Biochemist: The target is a nucleotidyltransferase domain-containing protein from Roseburia: MPVSISNILREYVKGIKNIFGCDYEKTILYGSYARGDNRLDSDIDIMILVKCDDDMIHQYMRAVRDFTYDINEKYDSEIMPIVKNAEHFKIWIPNYPFYNNVAKEGIEINV

The starting design is a 92-residue minibinder: GVELSEEQRQEILRVKRVLREALERLIEETSERRKYLNIKMFLVEIEEEVRELLYFKDGVEGMTPEELAERPIEFLEENGLDASEYRKLANQ

Structure prediction before any mutation:
């Protein structure tokens, strides 16, 4: 039985919150799934915004990749996360086209 | 540096091309879904890092072309993948 994308993403974000703890800020779905022009086999593009700097982000990435693999294997999905500092993202929204598009088209995933 | 020279920008672009080429080759060679997904995730991460490095004149996190070129080696070794093909391409 197919599992809806929203159910998969809620489970994913719960695990991401556990990994980052108090460093977690929010998660944004972007790309074709956020626009609604995805194909069935499209990647699920996810931006994870966190309160820590890039050195700390790098240290979290093994756990993020391992957990992402587990979810992708469980649901036969292709969630592709990127992790960014939340303040950096917010400051650069007006001037960095990629961040601007994520902010305009993205869907915040609340759990 | 405070801002990237044109020489540094071209080297970053060269490293990005070599990196993509090497990792796409590894995707074609692997039959394991775990390796496939991990390589794809790494490509997405690195491509965003390169985008930021090239867009923010100072290389926001301070990454040099040499540091960028080393990123795949640690990843490949952590995932039990052979880094020798990447090293060969990176040295061309």
């Amino acid at each position: 039985m197919p599992v809806s994308i929203s159910n998969i993403l809620r489970e994913y974000v719960k695990g991401i919150k556990n990994i980052f703890g108090c460093d977690y800020e929010k998660t944004i779905l972007y790309g074709s799934y956020a626009r609604g022009d995805n194909r069935l086999d499209s990647d699920i593009d996810i931006m994870i915004l966190v309160k820590c700097d890039d050195d700390m982000i790098h240290q979290y990435m093994r756990a993020v990749r391992d957990f992402t693999y587990d979810i992708n294997e469980k649901y036969d999905s292709e969630i592709m996360p990127i992790v960014k500092n939340a303040e950096h993202f917010k400051i650069w929204i007006p001037n960095y086209p990629f961040y601007n598009n994520v902010a305009k088209e993205g869907i915040e995933i609340n759990v | 540096g405070v801002e990237l020279s044109e020489e540094q920008r071209q080297e970053i672009l060269r490293v990005k091309r070599v990196l993509r080429e090497a990792l796409e080759r590894l995707i074609e060679e692997t039959s394991e879904r775990r390796k496939y997904l991990n390589i794809k995730m790494f490509l997405v991460e690195i491509e965003e890092e390169v985008r930021e490095l090239l867009y923010f004149k100072d290389g926001v996190e301070g990454m040099t072309p040499e540091e960028l070129a080393e990123r795949p080696i640690e990843f490949l070794e952590e995932n039990g993948l052979d880094a020798s093909e990447y090293r060969k391409l990176a040295n061309q």

Where do they meet?

Structural biologist: The binder's second helix lies across the target's Met80 and Pro81. One end faces an acidic patch of the target, including Asp43, Glu73, Asp76 and Glu78; the other reaches its Lys84 and an aromatic cluster around Tyr96. All the structures and effects on binding I describe are computed predictions, not laboratory measurements.

Biochemist: The first mutant is Tyr55His. The binder's tyrosine rests against target Asn95, Tyr96 and Pro97 and hydrogen-bonds to the Asn95 backbone. Does histidine improve binding?

Structural biologist: No, predicted binding is far worse, with no reliable placement on the target. Histidine may be too short to reach that backbone. The starting design remains the parent sequence, which only an improved mutant replaces.

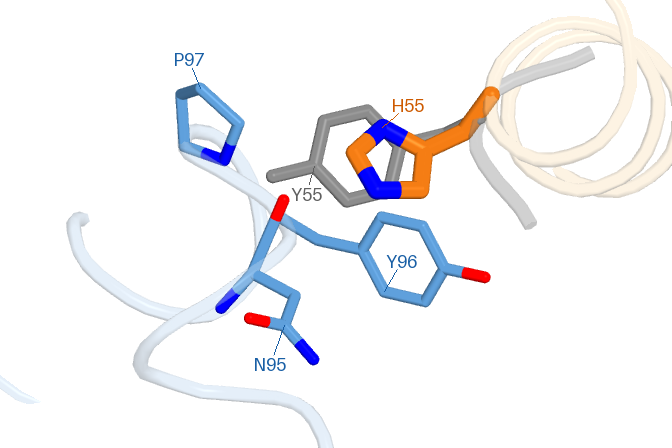
Tyr55His beside target Asn95, Tyr96 and Pro97, with the old side chain gray, the new one orange and target residues blue. Dashes in these pictures mark polar contacts in a single prediction; the discussion ignores those that don't recur across predictions.

Biochemist: Where does Ala22Phe + Arg71Tyr stand? Ala22, in the binder's first helix, has no steady contact; Arg71, in its third, grazes target His58.

Structural biologist: Ahead in the predictions, so it becomes the parent sequence. Neither new ring holds a contact, although binder Arg33 gains a hydrogen bond to the target's Asn72 backbone. The contacts don't clearly explain the gain.

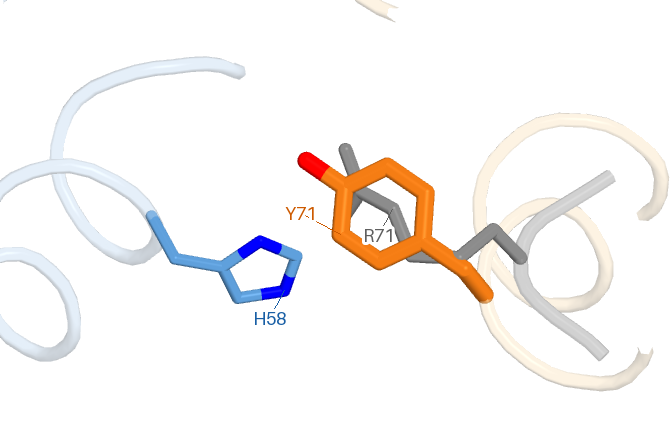
Arg71Tyr beside target His58.

Biochemist: Would binding be better or worse after Phe42Arg + Tyr55His? Binder Phe42 brushes target Arg65, and Tyr55 holds the target's Asn95 loop.

Structural biologist: Far worse, as modelled, and the binder's position becomes uncertain. Arginine might repel Arg65, but Tyr55His could account for the loss alone.

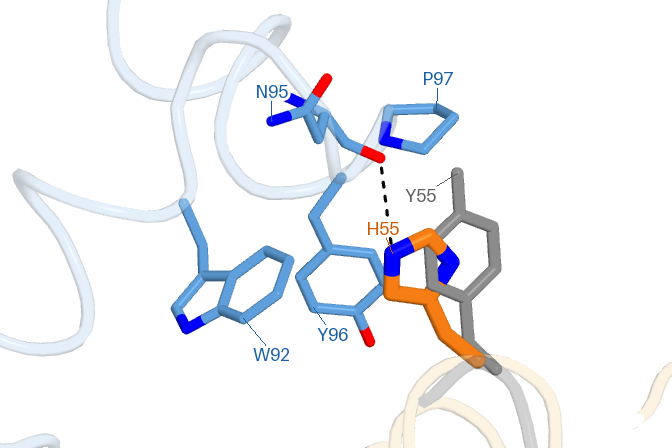
Tyr55His with target Trp92, Asn95, Tyr96 and Pro97.

Biochemist: Glu21Asp + Tyr55His pairs that tyrosine change with one at a first-helix position lacking steady contacts. Does it favour binding or disfavour it?

Structural biologist: It strongly disfavours predicted binding, and no dependable complex emerges. Losing the tyrosine is again the likeliest cause.

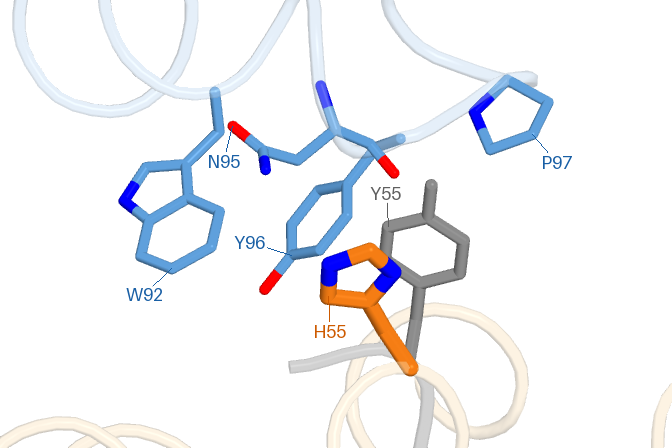
Tyr55His near the target's Trp92 and Asn95 to Pro97.

Biochemist: Binder Arg33 pairs with target Glu73 and Asp76, and binder Arg34 with target Asp66. The binder's Met41 sits against target Thr68, Met80 and Pro81, while its Phe42 skims Arg65. Does Arg33Leu + Arg34Val + Met41Tyr + Phe42Tyr help?

Structural biologist: No, computed binding falls sharply, without a convincing bound arrangement. Removing the salt bridges and replacing flexible methionine with a rigid ring could both hurt, but their effects can't be separated.

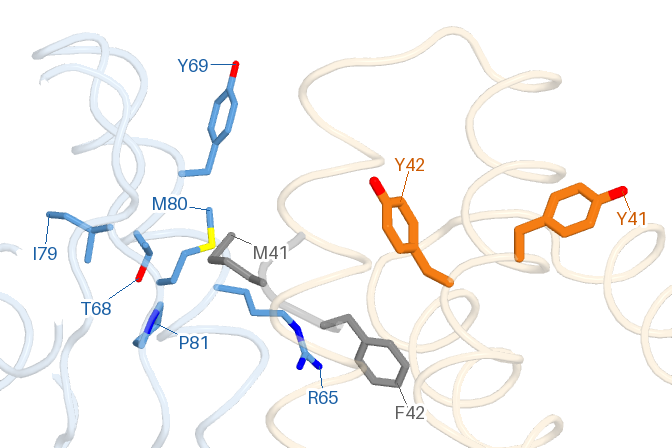
Met41Tyr + Phe42Tyr laid onto the earlier pose, near target Arg65, Thr68, Tyr69, Met80 and Pro81.

Biochemist: How does Ile12Ala + Lys57Tyr + Glu66Lys + Glu78Asn compare with the parent sequence? Of these, only the binder's Glu78 reaches the target, just touching Arg62.

Structural biologist: It is predicted to be far behind, with no trustworthy docking. Direct contacts don't explain that; the binder's own packing or charge balance may suffer.

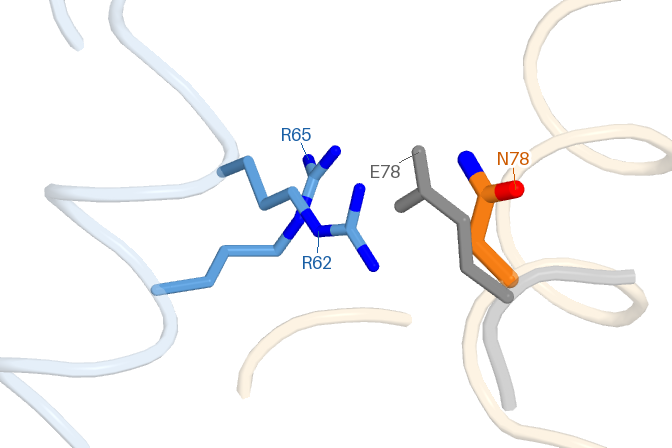
Binder Glu78Asn laid onto the earlier pose, beside target Arg62 and Arg65.

Biochemist: Is Tyr36Phe + Glu48Asp better or worse? Binder Tyr36 hydrogen-bonds to target Glu78; binder Glu48 lies against target Lys84 and Phe98 and hydrogen-bonds to Tyr96.

Structural biologist: Neither, binding is expected to be similar, so the parent sequence stays. The phenylalanine hardly reaches Glu78, and binder Arg33 loses its bond to target Asn72. The aspartate meets target Ile82 and forms a salt bridge with Lys84, which may compensate.

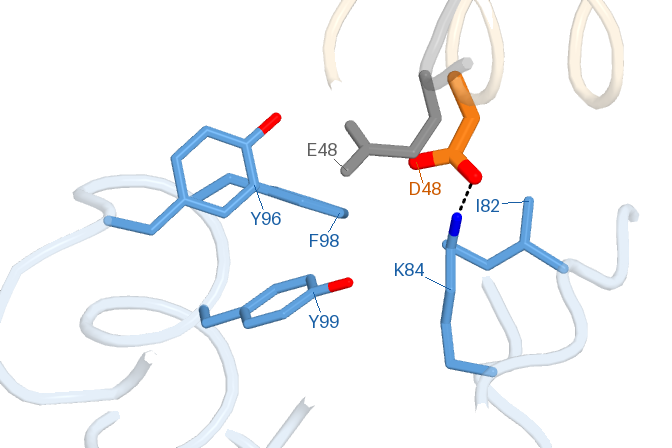
Glu48Asp among target Ile82, Lys84, Tyr96, Phe98 and Tyr99.

Biochemist: Binder Lys40 bridges target Asp43 and Glu78. The binder's Phe42 grazes target Arg65, its Arg51 leans on Tyr96, and its Glu52 bonds with Lys84 and Tyr99. Does Lys40Gly + Phe42Trp + Arg51Ile + Glu52Tyr favour binding?

Structural biologist: It heavily disfavours it in the prediction, leaving the binding geometry unresolved. Lost charge pairs in separate patches probably contribute, and glycine may also loosen the helix.

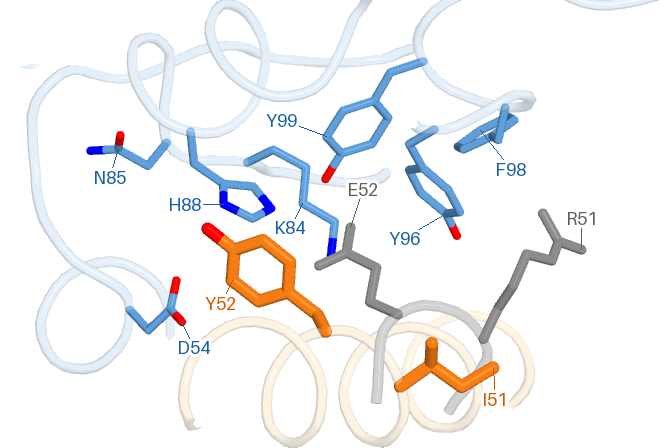
Arg51Ile + Glu52Tyr laid onto the earlier pose, near target Lys84, His88, Tyr96, Phe98 and Tyr99.

Biochemist: Does Glu52Tyr + Glu78Gln raise binding? These binder glutamates respectively pair with target Lys84 and brush target Arg62.

Structural biologist: No, modelled binding is much poorer. The tyrosine settles against target His88, giving up the Lys84 salt bridge and Tyr99 hydrogen bond, while the glutamine has no steady partner. Binder Arg51 picks up target Phe98, but the new packing seems a poor substitute for those polar bonds.

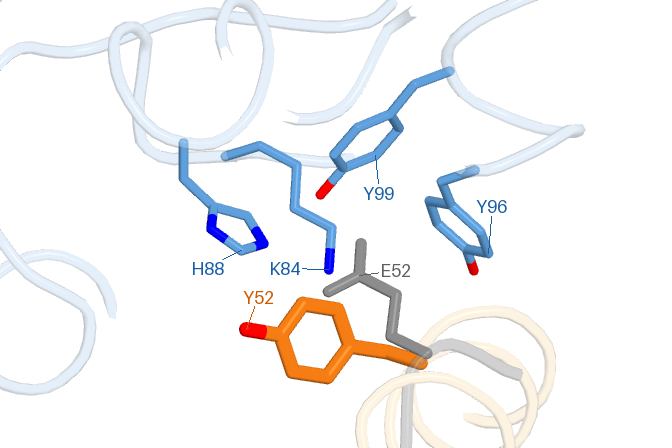
Glu52Tyr with target Lys84, His88, Tyr96 and Tyr99.

Biochemist: Where does Tyr55His alone stand against the current parent sequence, whose tyrosine still holds the target's Asn95 loop?

Structural biologist: Far behind in predicted binding, again without a settled placement. That reinforces the inference that histidine cannot reproduce tyrosine's reach and packing.

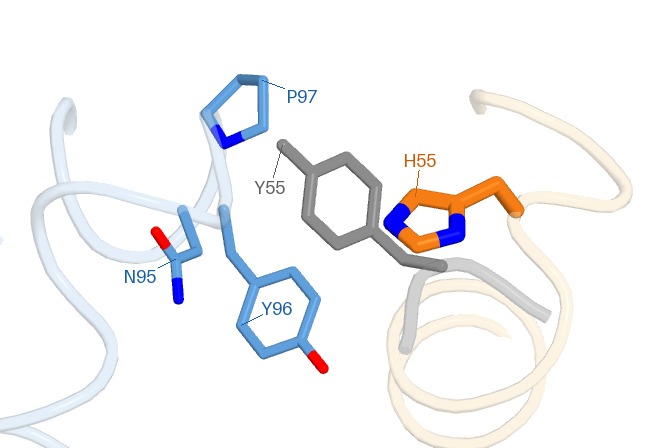
Tyr55His against target Asn95, Tyr96 and Pro97.

Biochemist: Binder Phe56, in the loop after the second helix, nestles against target His88, Trp92 and Tyr96. Would Phe56Leu bind better or worse?

Structural biologist: Neither, it is predicted to be similar, and isn't kept. Leucine retains Trp92 and Tyr96 but loses His88, with small contact shifts elsewhere. A nonaromatic hydrophobic side chain apparently suffices here.

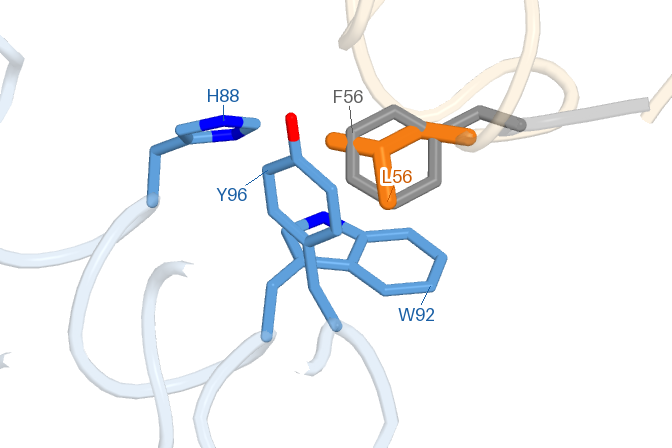
Phe56Leu beside target His88, Trp92 and Tyr96.

Biochemist: Does Lys40Leu + Glu52Leu favour or disfavour binding? The binder's lysine pairs with target Asp43 and Glu78, its glutamate with target Lys84.

Structural biologist: Computed binding is strongly disfavoured, and the complex is poorly defined. Leucine suits a helix, so I suspect the missing charges, though neither change is isolated.

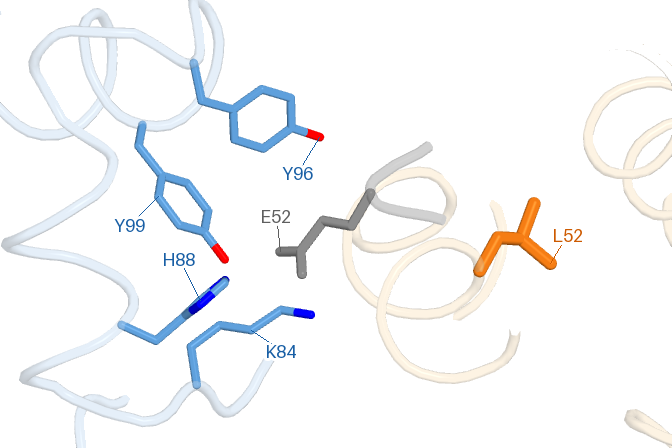
Glu52Leu laid onto the earlier pose, with target Lys84, His88, Tyr96 and Tyr99.

Biochemist: Binder Arg34 pairs with target Asp66 and lies along Tyr69; binder Arg51 rests on target Tyr96. Does Arg34Leu + Arg51Val improve things?

Structural biologist: No, expected binding drops steeply, with no clear bound orientation. Arginine offers both charge and a long packing surface, which these shorter side chains probably can't replace.

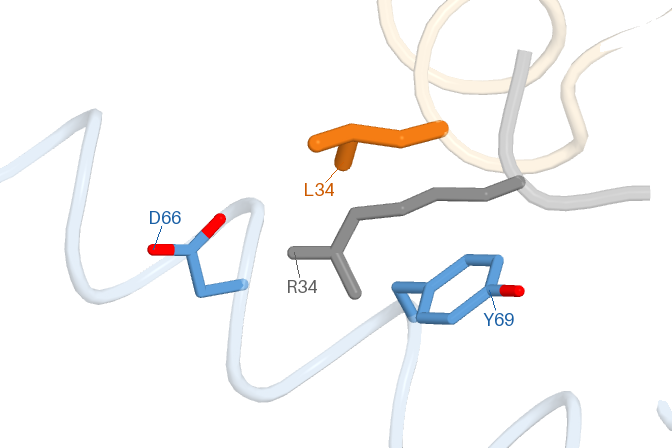
Arg34Leu beside target Asp66 and Tyr69.

Biochemist: Where does Arg33Glu + Glu49Tyr fall? Besides its salt bridges, binder Arg33 bonds to the backbone of target Asn72 and Ser77. Binder Glu49 only skims target Lys84.

Structural biologist: Behind the parent sequence, by prediction. The new glutamate merely grazes target Tyr69, and the tyrosine target Asp54 and Lys84. Binder Tyr36 and Val44 also let go of target Glu78 and Met80, respectively. An acid facing an acidic patch is the likely problem.

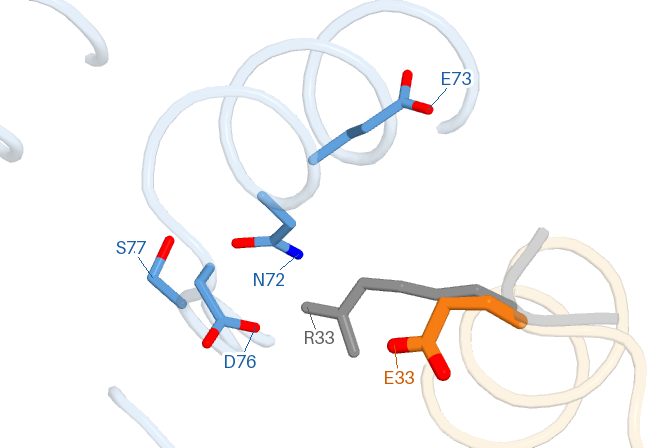
Arg33Glu with target Asn72, Glu73, Asp76 and Ser77.

Biochemist: Better or worse with Tyr55Trp + Phe75Ile? The tyrosine bonds to target Asn95, while Phe75, in the binder's third helix, lacks a steady contact.

Structural biologist: Worse, the predictions suggest. Tryptophan still covers target Asn95, Tyr96 and Pro97 but makes no backbone hydrogen bond, hinting that tyrosine's hydroxyl matters. Despite some added packing elsewhere, binder Arg34 also loses its salt bridge to target Asp66, and Phe75Ile may contribute.

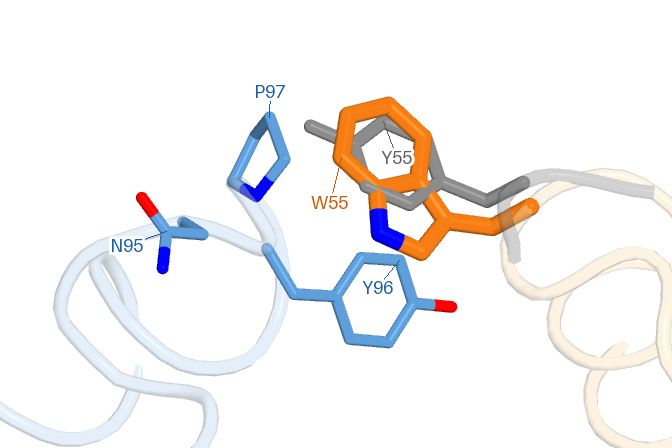
Tyr55Trp against target Asn95, Tyr96 and Pro97.

Biochemist: Glu48Asp + Glu52Lys + Tyr55His + Phe56Gly alters the binder residues facing target Lys84 and the aromatic cluster. Is that favourable?

Structural biologist: It is very unfavourable for modelled binding. The aspartate pairs with Lys84, but the new lysine puts a like charge beside it. Histidine keeps only target Tyr96, and glycine scarcely meets Trp92. Repulsion and lost packing plausibly add up.

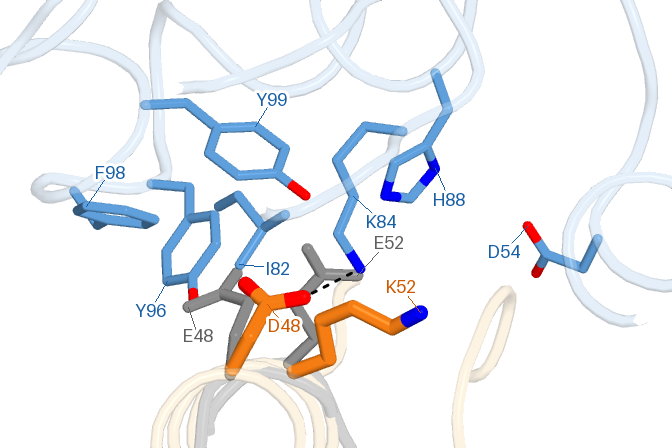
Glu48Asp + Glu52Lys near target Ile82, Lys84, His88, Tyr96, Phe98 and Tyr99.

Biochemist: Does Arg33Tyr + Leu37Tyr strengthen binding? The binder's arginine engages the acidic patch, and its leucine lies on target Tyr69.

Structural biologist: No, it is predicted to be far weaker. Both rings meet Tyr69, with binder Tyr33 also against target Glu73 and binder Tyr37 against target Asn72. However, the arginine's polar bonds vanish, and binder Tyr36 releases target Glu78. This patch seems to need positive charge more than bulk.

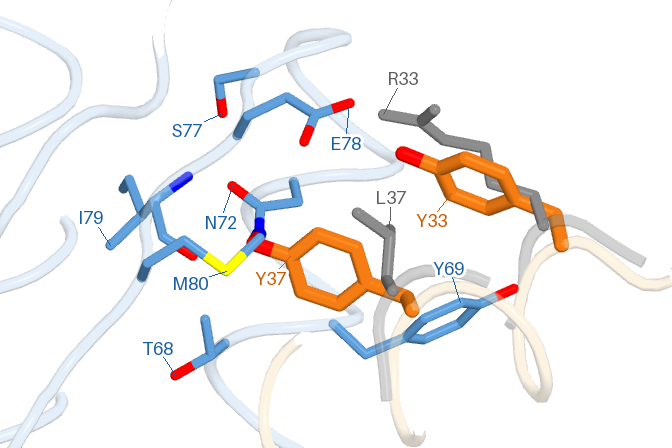
Arg33Tyr + Leu37Tyr near target Tyr69, Asn72, Ser77, Glu78 and Met80.

Biochemist: Where does Ser31Thr + Val50Tyr + Leu53Tyr + Met63Phe stand? Binder positions 31 and 63 are in loops, 50 and 53 in the second helix, and none steadily touches the target.

Structural biologist: Far ahead in predicted binding, making it the new parent sequence. Only the phenylalanine gains a partner, target His58. Elsewhere, binder Tyr71 hydrogen-bonds to target Arg65 and binder Leu37 reaches target Glu78, while the binder's Arg33, Glu48 and Arg51 shed some contact. The ring may extend the interface, and the tyrosines may brace the binder, but no single change can take the credit.

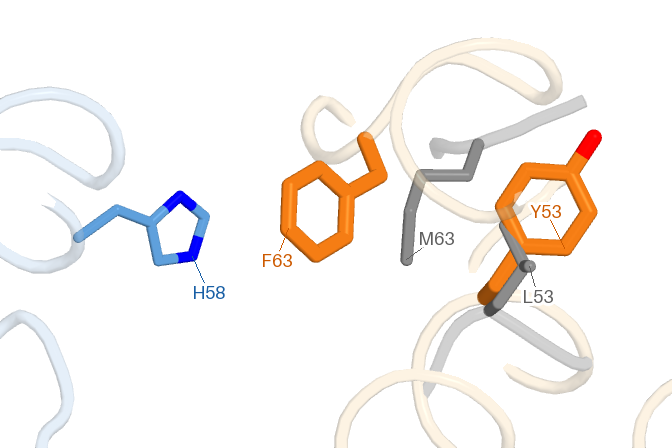
Leu53Tyr + Met63Phe with target His58.

Biochemist: Would Val60Phe bind better or worse? That binder loop valine has no lasting target contact.

Structural biologist: Better, as computed, so it is kept. The new ring only brushes target Asp54, but binder Phe63 now also lies against target Asp54 and Asp55. Some contacts go, including a salt bridge from binder Glu49 to target Lys84. The benefit may be indirect, through a better-seated loop.

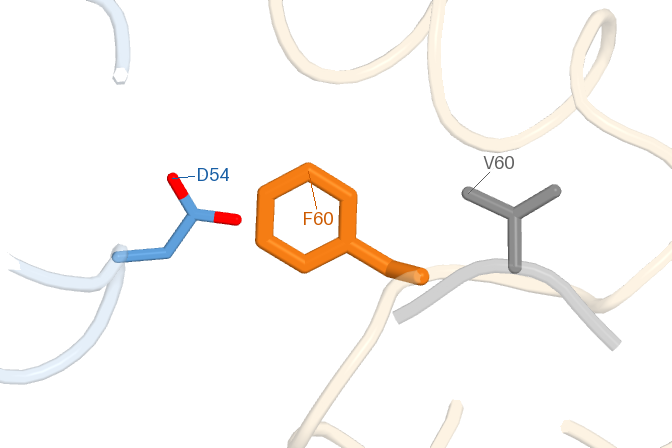
Val60Phe beside target Asp54, with the old binder laid onto the new pose.

Biochemist: Which design comes out best overall?

Structural biologist: The one carrying Ala22Phe + Ser31Thr + Val50Tyr + Leu53Tyr + Val60Phe + Met63Phe + Arg71Tyr. It has a confidently modelled interface and is predicted to bind far better than the start: GVELSEEQRQEILRVKRVLREFLERLIEETTERRKYLNIKMFLVEIEEEYREYLYFKDGFEGFTPEELAEYPIEFLEENGLDASEYRKLANQ

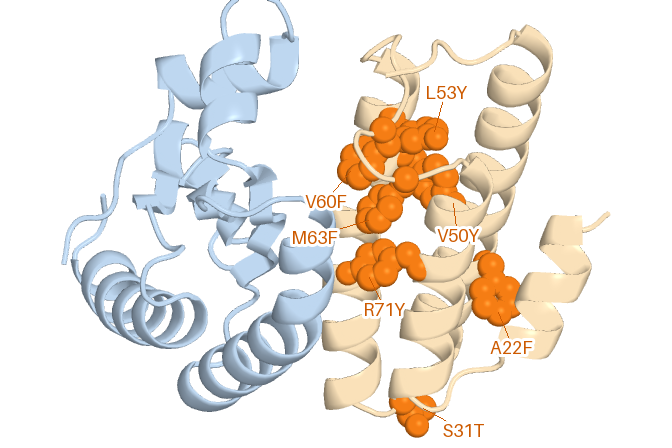
The final complex, with the target pale blue, the binder pale orange and side chains that differ from the start as orange spheres.

Biochemist: So what does this target want from a binder?

Structural biologist: The predictions favour a helix with matching charges. The binder's Arg33, Arg34 and Lys40 face the target's acids, while its Glu45 and Glu52 pair with target Arg65 and Lys84. Among them, the binder's hydrophobic Leu37, Met41 and Val44 cover the target surface around Tyr69, Met80 and Pro81.

At the aromatic cluster, they favour tyrosine at binder position 55, bonded to the target's Asn95 backbone, and a hydrophobic residue at 56, either phenylalanine or leucine. Aromatics at binder positions 60 and 63, near target Asp54, Asp55 and His58, accompany further predicted gains, though only Val60Phe is isolated. Tyr36Phe + Glu48Asp appears tolerated.

They argue most clearly against histidine at 55. On the evidence of combined changes, they also disfavour reversing the charge at binder position 33 or 52, or trading the salt bridges at 33, 34, 40 and 52 for hydrophobic bulk.